The target is an RNA-binding S4 domain-containing protein from Gammaproteobacteria.

Target sequence: MAESVRLDRWLWAARFFKTRRLAVDAIKGGKVDVDGVRAKPARAVRAGNRLLIRKGPQTFEVDVEGLAEQRGPAPQAEALYTETDASVRA

Starting nanobody sequence: EVQLVESGGGLVQPGGSLRLSCAASDYTLRDYNVGWYRQAPGKGREFVAAIVIDDITSYADSVKGRFTISRDNSKNTVYLQMNSLRAEDTAVYYCAARRGGLGSRRYWGQGTQVTVSS

A model of the two together, with the target as the first chain:
């Protein structure tokens, strides 16, 4: 299993963005923080990282719990993360 | 309703081992993503390890190679084997279970204390 995955690829694999290009654009637009720090598309993502993802009017806070370099069906994508309780409540 | 009970915590010397258990009262734990999290005094709760659907596992970098998560579906129990324990592993350990993606709630246990002290 890979120990890290590029942020842009991870976001696409986790189905936060429909295409990898959209994930890159969101990251470059300052919409994604990794562990409280504004990230670049090539930022290495590892299990245990906490992401803040601003997507339209909504903001999601998730813990990375799995890594994938390919985009699978929705259940597989959902297994890559858990939304924090605070984020779910919002 | 999913009810989770952690057990197996205790006091152990550095280099020692403990095995934590997270048990549920029914058979649904197999269908859940189950994670272990820990919280040391004065710190936020941090991810330790998870076992997801199809028994795919993941670990925080700080515990890789020392901790192993596993699941025994016949006992509806998830285990965390902790080896080579260090003082920095001292925390309350929580298991949590989740099914679904964004907007899905986690079900938490009450926690079990692990103390690593010489």
């Amino acid at each position: 299993m890979a120990e890290s995955v590029r942020l842009d690829r991870w976001l696409w694999a986790a189905r936060f963005f429909k295409t990898r290009r959209l994930a890159v654009d969101a990251i470059k637009g300052g919409k994604v923080d990794v562990d409280g720090v504004r990230a670049k598309p090539a930022r290495a993502v590892r299990a245990g990282n906490r992401l803040l993802i601003r997507k339209g009017p909504q903001t999601f806070e998730v813990d990375v719990e799995g890594l994938a370099e390919q985009r699978g069906p929705a259940p597989q994508a959902e297994a890559l993360y858990t939304e924090t309780d605070a984020s779910v409540r919002a | 309703e999913v009810q989770l009970v952690e057990s197996g915590g205790g006091l152990v010397q550095p280099g020692g081992s403990l095995r934590l258990s997270c048990a549920a009262s029914d058979y649904t734990l197999r269908d859940y993503n189950v994670g272990w999290y820990r919280q040391a005094p004065g710190k936020g709760r941090e991810f330790v390890a998870a076992i997801v659907i199809d028994d795919i596992t993941s670990y925080a970098d700080s515990v890789k190679g020392r901790f192993t998560i596993s699941r025994d579906n016949s006992k509806n129990t998830v285990y965390l084997q902790m080896n080579s324990l260090r003082a920095e592993d001292t925390a309350v350990y929580y298991c949590a279970a989740r099914r679904g993606g964004l907007g899905s709630r986690r079900y938490w246990g009450q926690g079990t204390q692990v103390t690593v002290s010489s």

Every structure and outcome described here comes from computation, and none has been measured in an experiment.

Round 1 makes V52H, D54K and G101A in the starting nanobody, the first baseline, and predicted binding is weaker. Beforehand, Val52 in the binder's CDR2 rests against target Ala79, Asp54 has no steady partner, and Gly101 in CDR3 only grazes target Glu78 and Tyr81. The model cannot place the mutant reliably, and these sparse contacts do not explain why. The baseline stays.

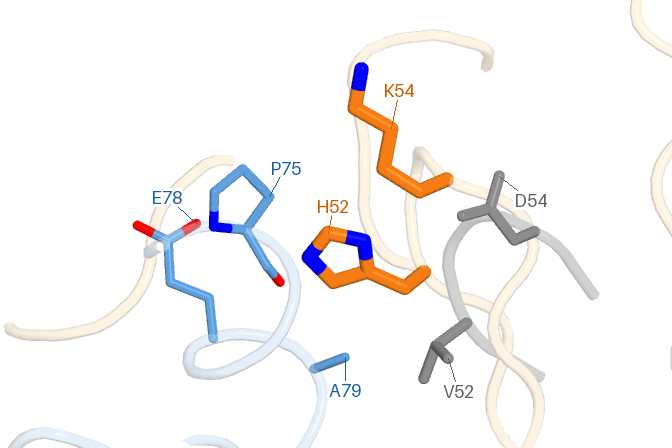
V52H and D54K near target Pro75, Glu78 and Ala79, with old side chains in gray, new ones in orange and target residues in blue. Only one of the repeated predictions is pictured each time, with dashes for its possible hydrogen bonds; the description keeps to bonds found in a majority of the models.

Round 2 tries N33D, Y59F and R106E, leaving the nanobody far less likely to bind, by the model. Binder Asn33 and Tyr59 are marginal to the interface, but Arg106 in CDR3 lies against target Thr82 and forms a salt bridge with target Asp85. No dependable complex emerges for the mutant. Charge repulsion is a plausible cause, since Glu106 would face that aspartate and Asp33 would sit near target Glu78.

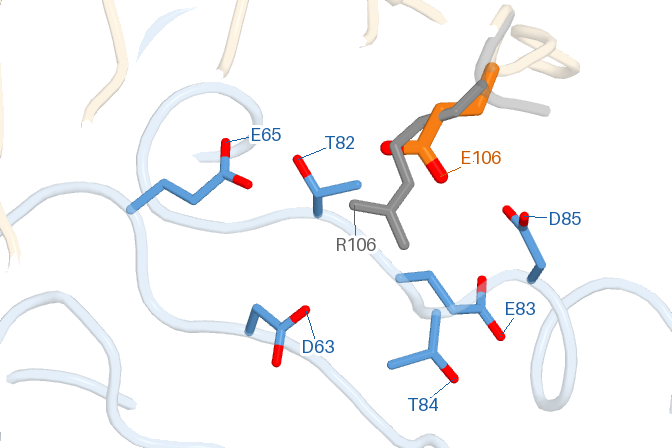
R106E laid onto the baseline pose, with target Thr82, Glu83 and Asp85.

With A50D, L102V and R106K in round 3, predicted binding is much weaker. In the baseline, Leu102 of CDR3 nestles among target Phe16, Phe60, Tyr81 and Glu83, a largely aromatic patch. Valine has less reach, lysine offers less hydrogen bonding than Arg106, and Asp50 would put a negative charge near target Glu65. Any of these could contribute, but the mutant has no trustworthy pose to inspect.

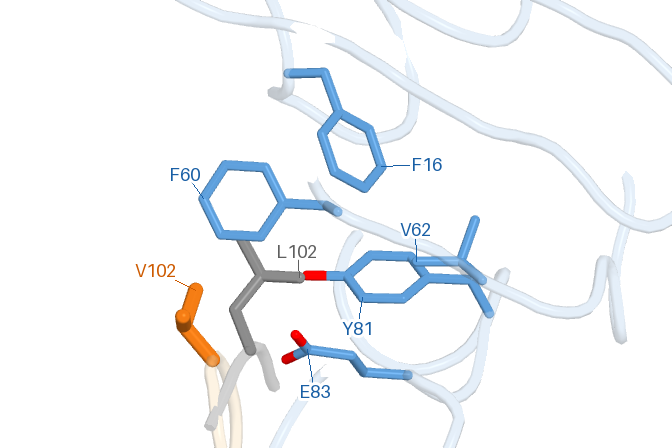
L102V laid onto the baseline pose, among target Phe16, Phe60, Tyr81 and Glu83.

Round 4 combines I56P, S58V and R98L, and the model finds binding far less likely. Arg98 in CDR3 had been hydrogen bonding to target Thr82 and the backbone of target Glu78 and Tyr81, while Ser58 in CDR2 bonded to the backbone of target Glu65. Leucine and valine side chains cannot make such bonds, which may be why no clear binding mode remains. Binder Ile56 had no steady contact, though proline could distort its loop.

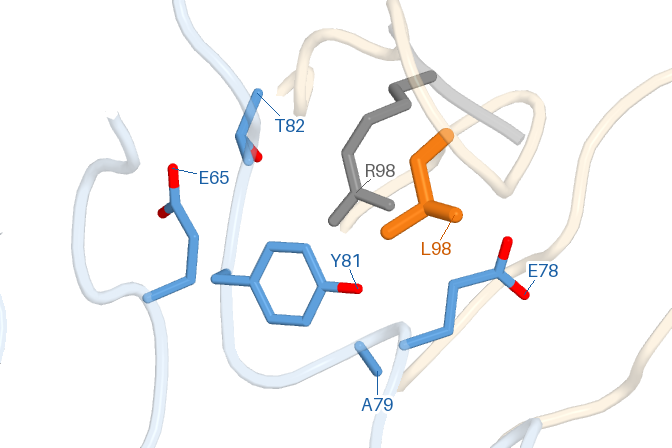
R98L with target Glu78, Tyr81 and Thr82.

S58W, Y59R and R98E follow in round 5 and greatly weaken predicted binding. The same hydrogen bonds are at stake, and again the mutant's placement is uncertain. Backbone carbonyls need a donor, which arginine supplies and glutamate does not, and tryptophan may be too bulky for the space beside target Glu65.

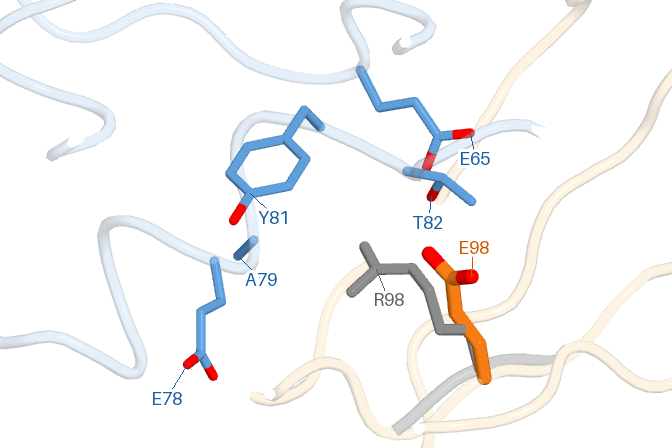
R98E laid onto the baseline pose, near target Glu65, Glu78, Tyr81 and Thr82.

Round 6 brings V52H, S58N and Y59F, and predicted binding is stronger. His52 keeps valine's contact with target Ala79. Asn58 gives up serine's bond to the backbone of target Glu65, instead lying against target Glu65 and Gly66 and hydrogen bonding to the backbone of Ala79. Phe59 stays peripheral. Asparagine's longer polar side chain may help by linking two stretches of the target, although its effect is not isolated. All three mutations enter the baseline.

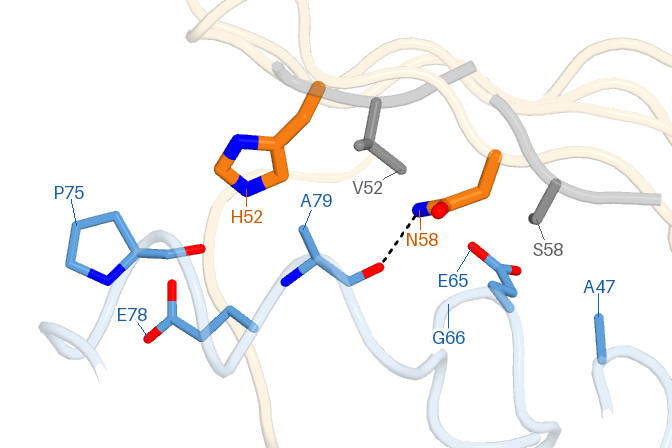
S58N and V52H with target Glu65, Gly66, Pro75, Glu78 and Ala79.

In round 7, F59M, R98K and L102G make the design much less likely to bind, by the model. Binder Phe59 only brushes the target, so the CDR3 changes are the likelier reason that no convincing complex forms. Glycine removes the whole side chain that sat against target Phe16, Phe60 and Tyr81, and lysine cannot reproduce the spread of hydrogen bond donors on Arg98.

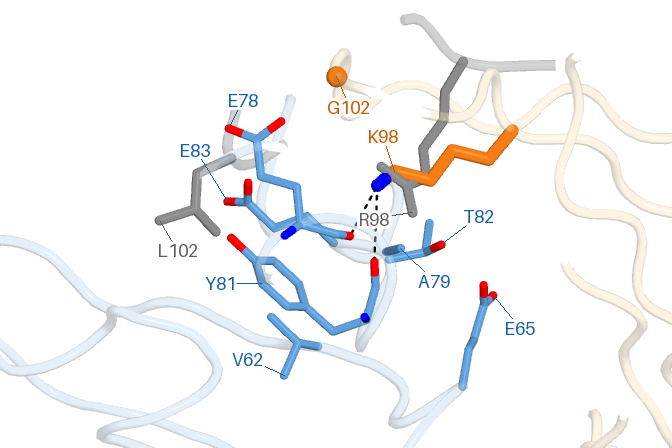
R98K and L102G with target Glu78, Tyr81, Thr82 and Glu83.

Round 8 tests I56M, G101V and L102P, and predicted binding is far weaker. Binder Ile56 and Gly101 make only glancing contacts, whereas Leu102 occupies the target's aromatic patch. The mutant cannot be positioned with confidence. A branched valine followed by proline would restrict the CDR3 backbone as well as removing the leucine, so both loop shape and packing may suffer.

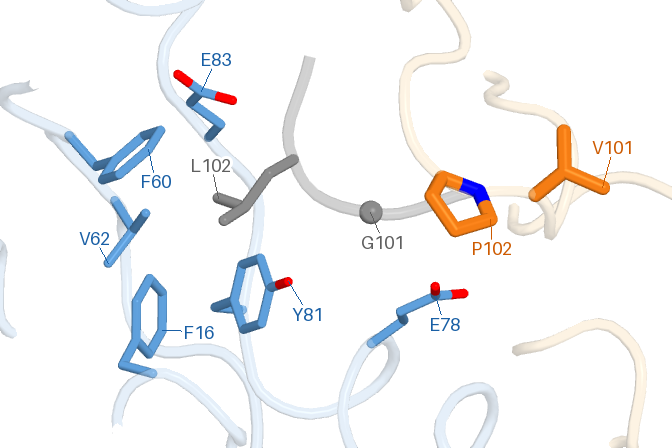
L102P and G101V laid onto the baseline pose, with target Phe16, Phe60, Glu78 and Tyr81.

Round 9 makes D54K alone, and predicted binding is about the same. Asp54 skims target Pro75, while the lysine finds no steady partner; nearby, binder Ile56 settles against target Ala79. Reversing the charge seems to matter little at this edge of the interface. The mutation is not kept.

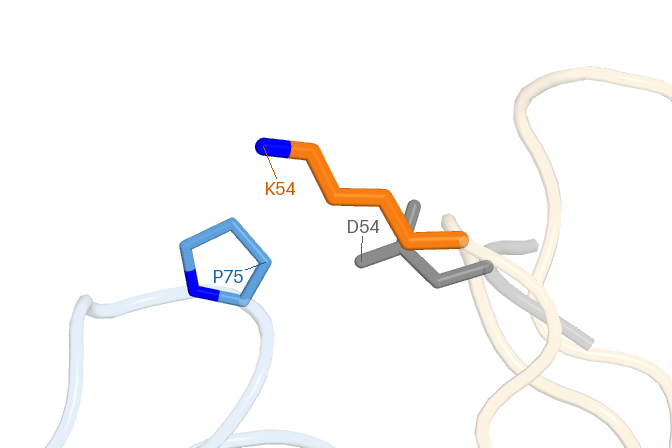
D54K beside target Pro75.

Round 10 joins D54K with G100S and G101A, giving a design more likely to bind, by the model. Gly100 hardly reached target Glu78, but Ser100 lies against it and forms a hydrogen bond, a natural pairing of hydroxyl and acid. Lys54 now rests on target Pro75, and Ala101 has no steady contact. Elsewhere, binder His52 gains packing and a hydrogen bond with target Glu78, Ile56 meets target Ala79, and Arg98 loses its bonds to the backbone of target Glu78 and Tyr81.

Because D54K alone made little difference, the gain probably needs one or both CDR3 changes, perhaps through the new bonds or a less flexible loop. All three are carried forward.

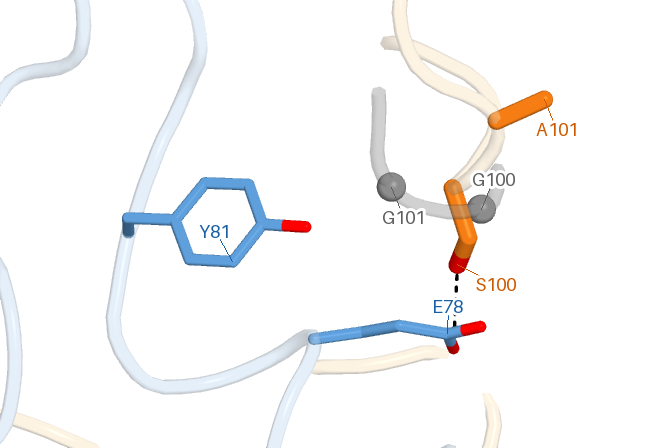
G100S and G101A with target Glu78 and Tyr81.

H52L, R98T and R105M make up round 11, where predicted binding is much weaker. His52 by now contacts target Pro75, Glu78 and Ala79, hydrogen bonding to Glu78 and the Pro75 backbone. Leucine could preserve some packing but none of that bonding. Binder Arg98 and Arg105 touch the target only lightly in this baseline, yet replacing them removes positive charge near an acidic surface. With no reliable mutant structure, these explanations remain open.

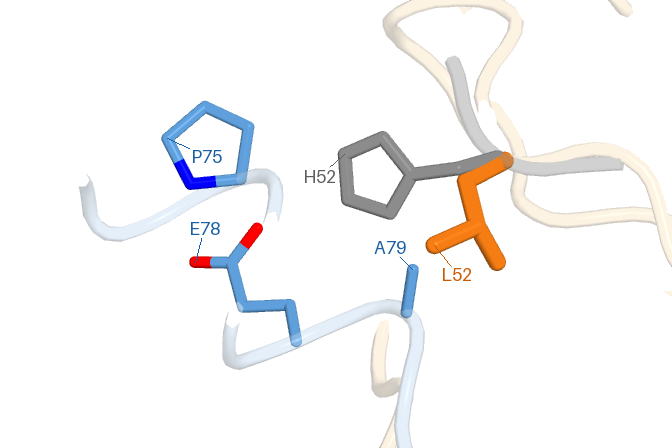
H52L laid onto the baseline pose, with target Pro75, Glu78 and Ala79.

Round 12 introduces only R98D, and binding becomes far less likely, by the model. Although Arg98 merely grazes target Thr82 and Glu83 in the baseline, this single change leaves no credible pose. A short, negative side chain is probably repelled by the nearby glutamates. Light contact in one predicted structure can evidently understate a residue's importance.

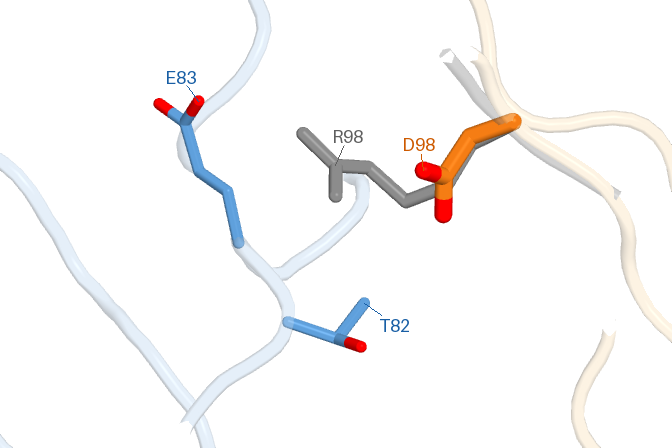
R98D laid onto the baseline pose, beside target Thr82 and Glu83.

Round 13 applies L102F, G103H and R105I, which sharply weaken predicted binding. Phenylalanine might seem suited to the target's aromatic patch, but it is larger and flatter than leucine. Binder Gly103 hydrogen bonds through its backbone to target Glu83, a close approach that histidine could obstruct, while Arg105 only skims target Val88. The mutant's pose is unresolved, so crowding is an inference.

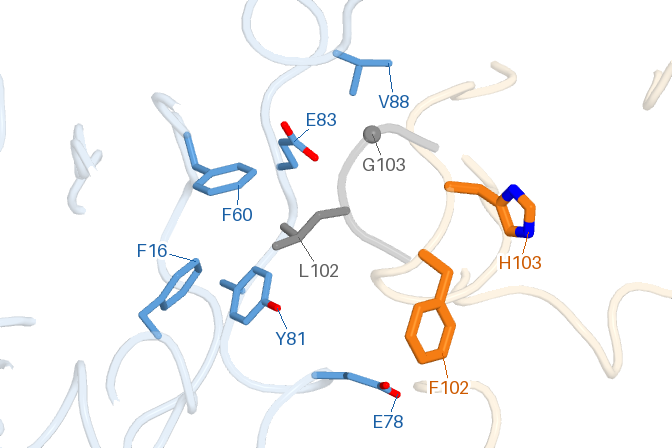
L102F and G103H laid onto the baseline pose, with target Phe16, Phe60, Tyr81 and Glu83.

After H52N, L102V and S104N in round 14, the model rates the nanobody much less likely to bind. Binder Ser104 has only a faint contact with target Val88. The other mutations shorten side chains that fit against the target, His52 at Pro75, Glu78 and Ala79, and Leu102 at the aromatic patch. Looser packing at either site could explain the lack of a well-defined complex.

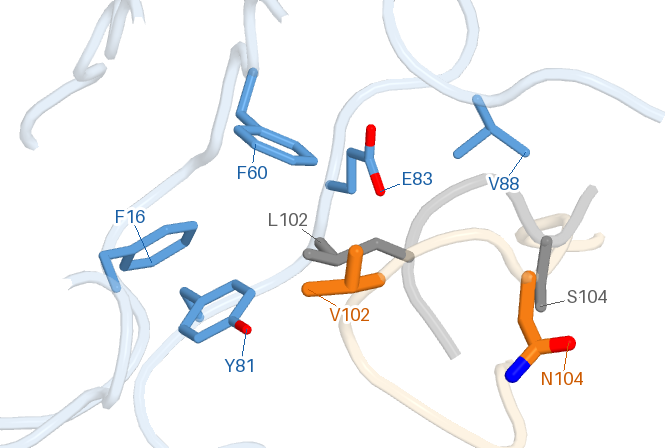
L102V and S104N with target Phe16, Phe60, Tyr81 and Val88.

Round 15 makes the single mutation R106N, and predicted binding is far weaker. Arg106 lies along target Asp85 and forms a salt bridge with it. Asparagine is shorter and uncharged, and the model no longer settles on a pose. The loss can be assigned to this position, which suggests that the charge pair is an anchor.

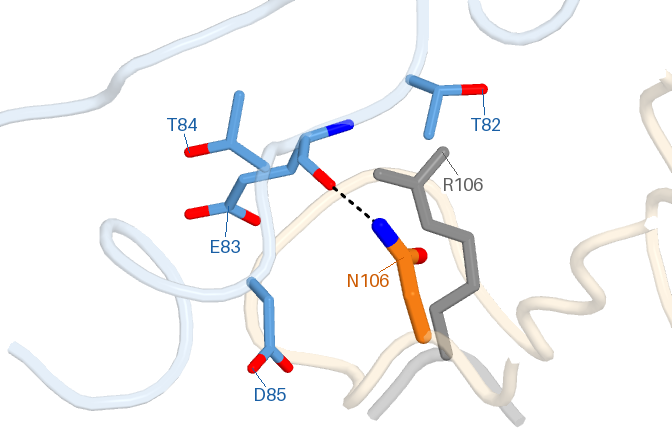
R106N with target Thr82, Glu83, Thr84 and Asp85.

In round 16, I53S makes the nanobody more likely to bind, by the model. Neither isoleucine nor serine at this CDR2 position has a steady target contact, and the only gain is elsewhere, where framework Asp61 meets target Ala2. The contacts do not readily explain the result, though an indirect effect on the loop is possible. Ser53 joins the baseline.

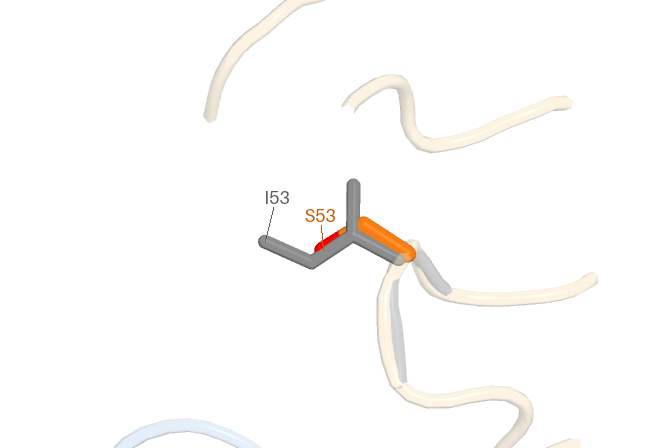
I53S, with no target residue close enough to be drawn.

Round 17 tries R98K by itself, and predicted binding is weaker. In this baseline, Arg98 hydrogen bonds to target Thr82 and the backbone of target Glu83, while also lying against Glu83. Lysine keeps that packing and adds a salt bridge to Glu83, but loses the hydrogen bonds. Meanwhile, binder Leu102 loses contact with target Phe16, and Arg106 gains contact with target Thr82. Positive charge alone appears insufficient here, and arginine stays.

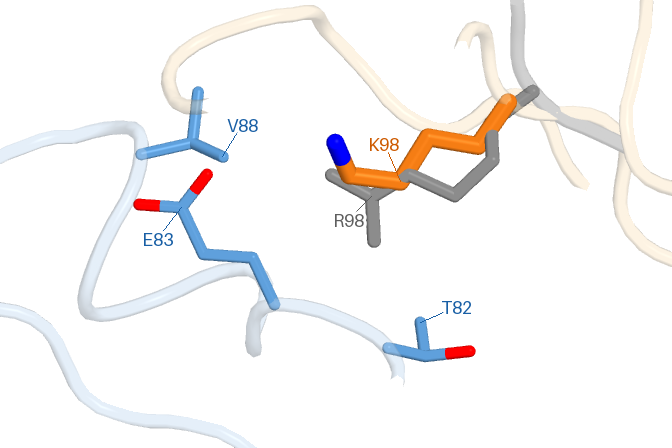
R98K with target Thr82, Glu83 and Val88.

With A50G in round 18, predicted binding is essentially unchanged. Ala50 in CDR2 just reaches target Glu65, and glycine has no steady contact. Binder Arg98 trades its backbone partner from target Glu83 to Tyr81 and, along with Arg106, moves against target Thr82. Binder Asn58 and Asp61 lose their contacts with target Gly66 and Ala2, respectively. These shifts seem to balance or to matter little, and Ala50 is retained.

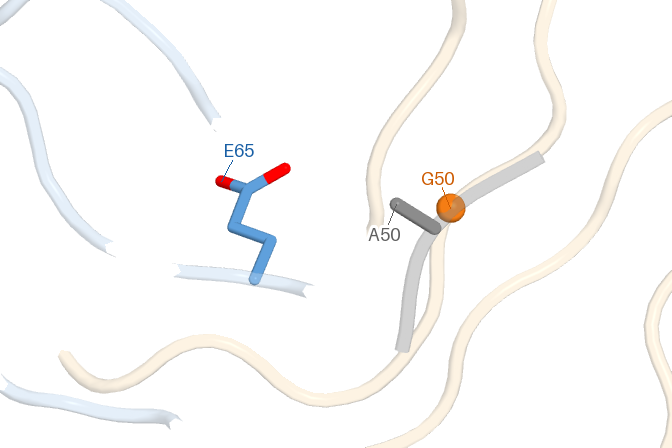
A50G beside target Glu65.

The best design is the baseline from round 16, carrying V52H, I53S, D54K, S58N, Y59F, G100S and G101A. Its predicted binding is far stronger than that of the starting nanobody, and its interface is modelled with confidence.

Final sequence: EVQLVESGGGLVQPGGSLRLSCAASDYTLRDYNVGWYRQAPGKGREFVAAIHSKDITNFADSVKGRFTISRDNSKNTVYLQMNSLRAEDTAVYYCAARRSALGSRRYWGQGTQVTVSS

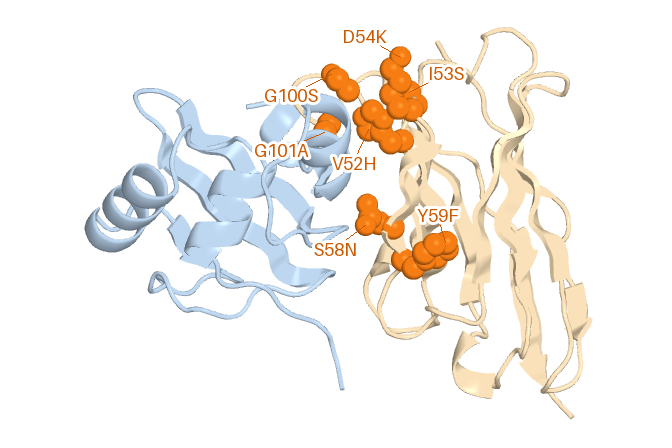
The whole final complex, with the target in pale blue, the binder in pale orange and the side chains that differ from the start as orange spheres.

Against this target, the predictions favor a CDR3 with a hydrophobic residue between two arginines. Binder Leu102 fits among target Phe16, Phe60 and Tyr81, Arg98 hydrogen bonds around target Thr82 and Glu83, and Arg106 pairs with target Asp85. Single mutations support both arginines, and even lysine falls short at position 98. Every design replacing Leu102 fares much worse, though always with other mutations present. Beside it, the small Ala101 and Gly103 bond through their backbones to target Glu83.

In CDR2, the predictions favor polar side chains that both pack and hydrogen bond: His52 against target Pro75, Glu78 and Ala79, and Asn58 between target Glu65, Gly66 and Ala79. Lys54 and Ile56 add packing around target Pro75, and serine is preferred to isoleucine at position 53 without a direct contact. In the framework, Tyr37 and Phe47 meet target Glu65 and Trp108 bonds to target Asp85, although no round tests them.

The changes to avoid, by these predictions, are acidic or neutral replacements for Arg98 and Arg106 and, less certainly, resizing Leu102, adding bulk at Gly103 or putting hydrophobic side chains in place of His52 and Asn58.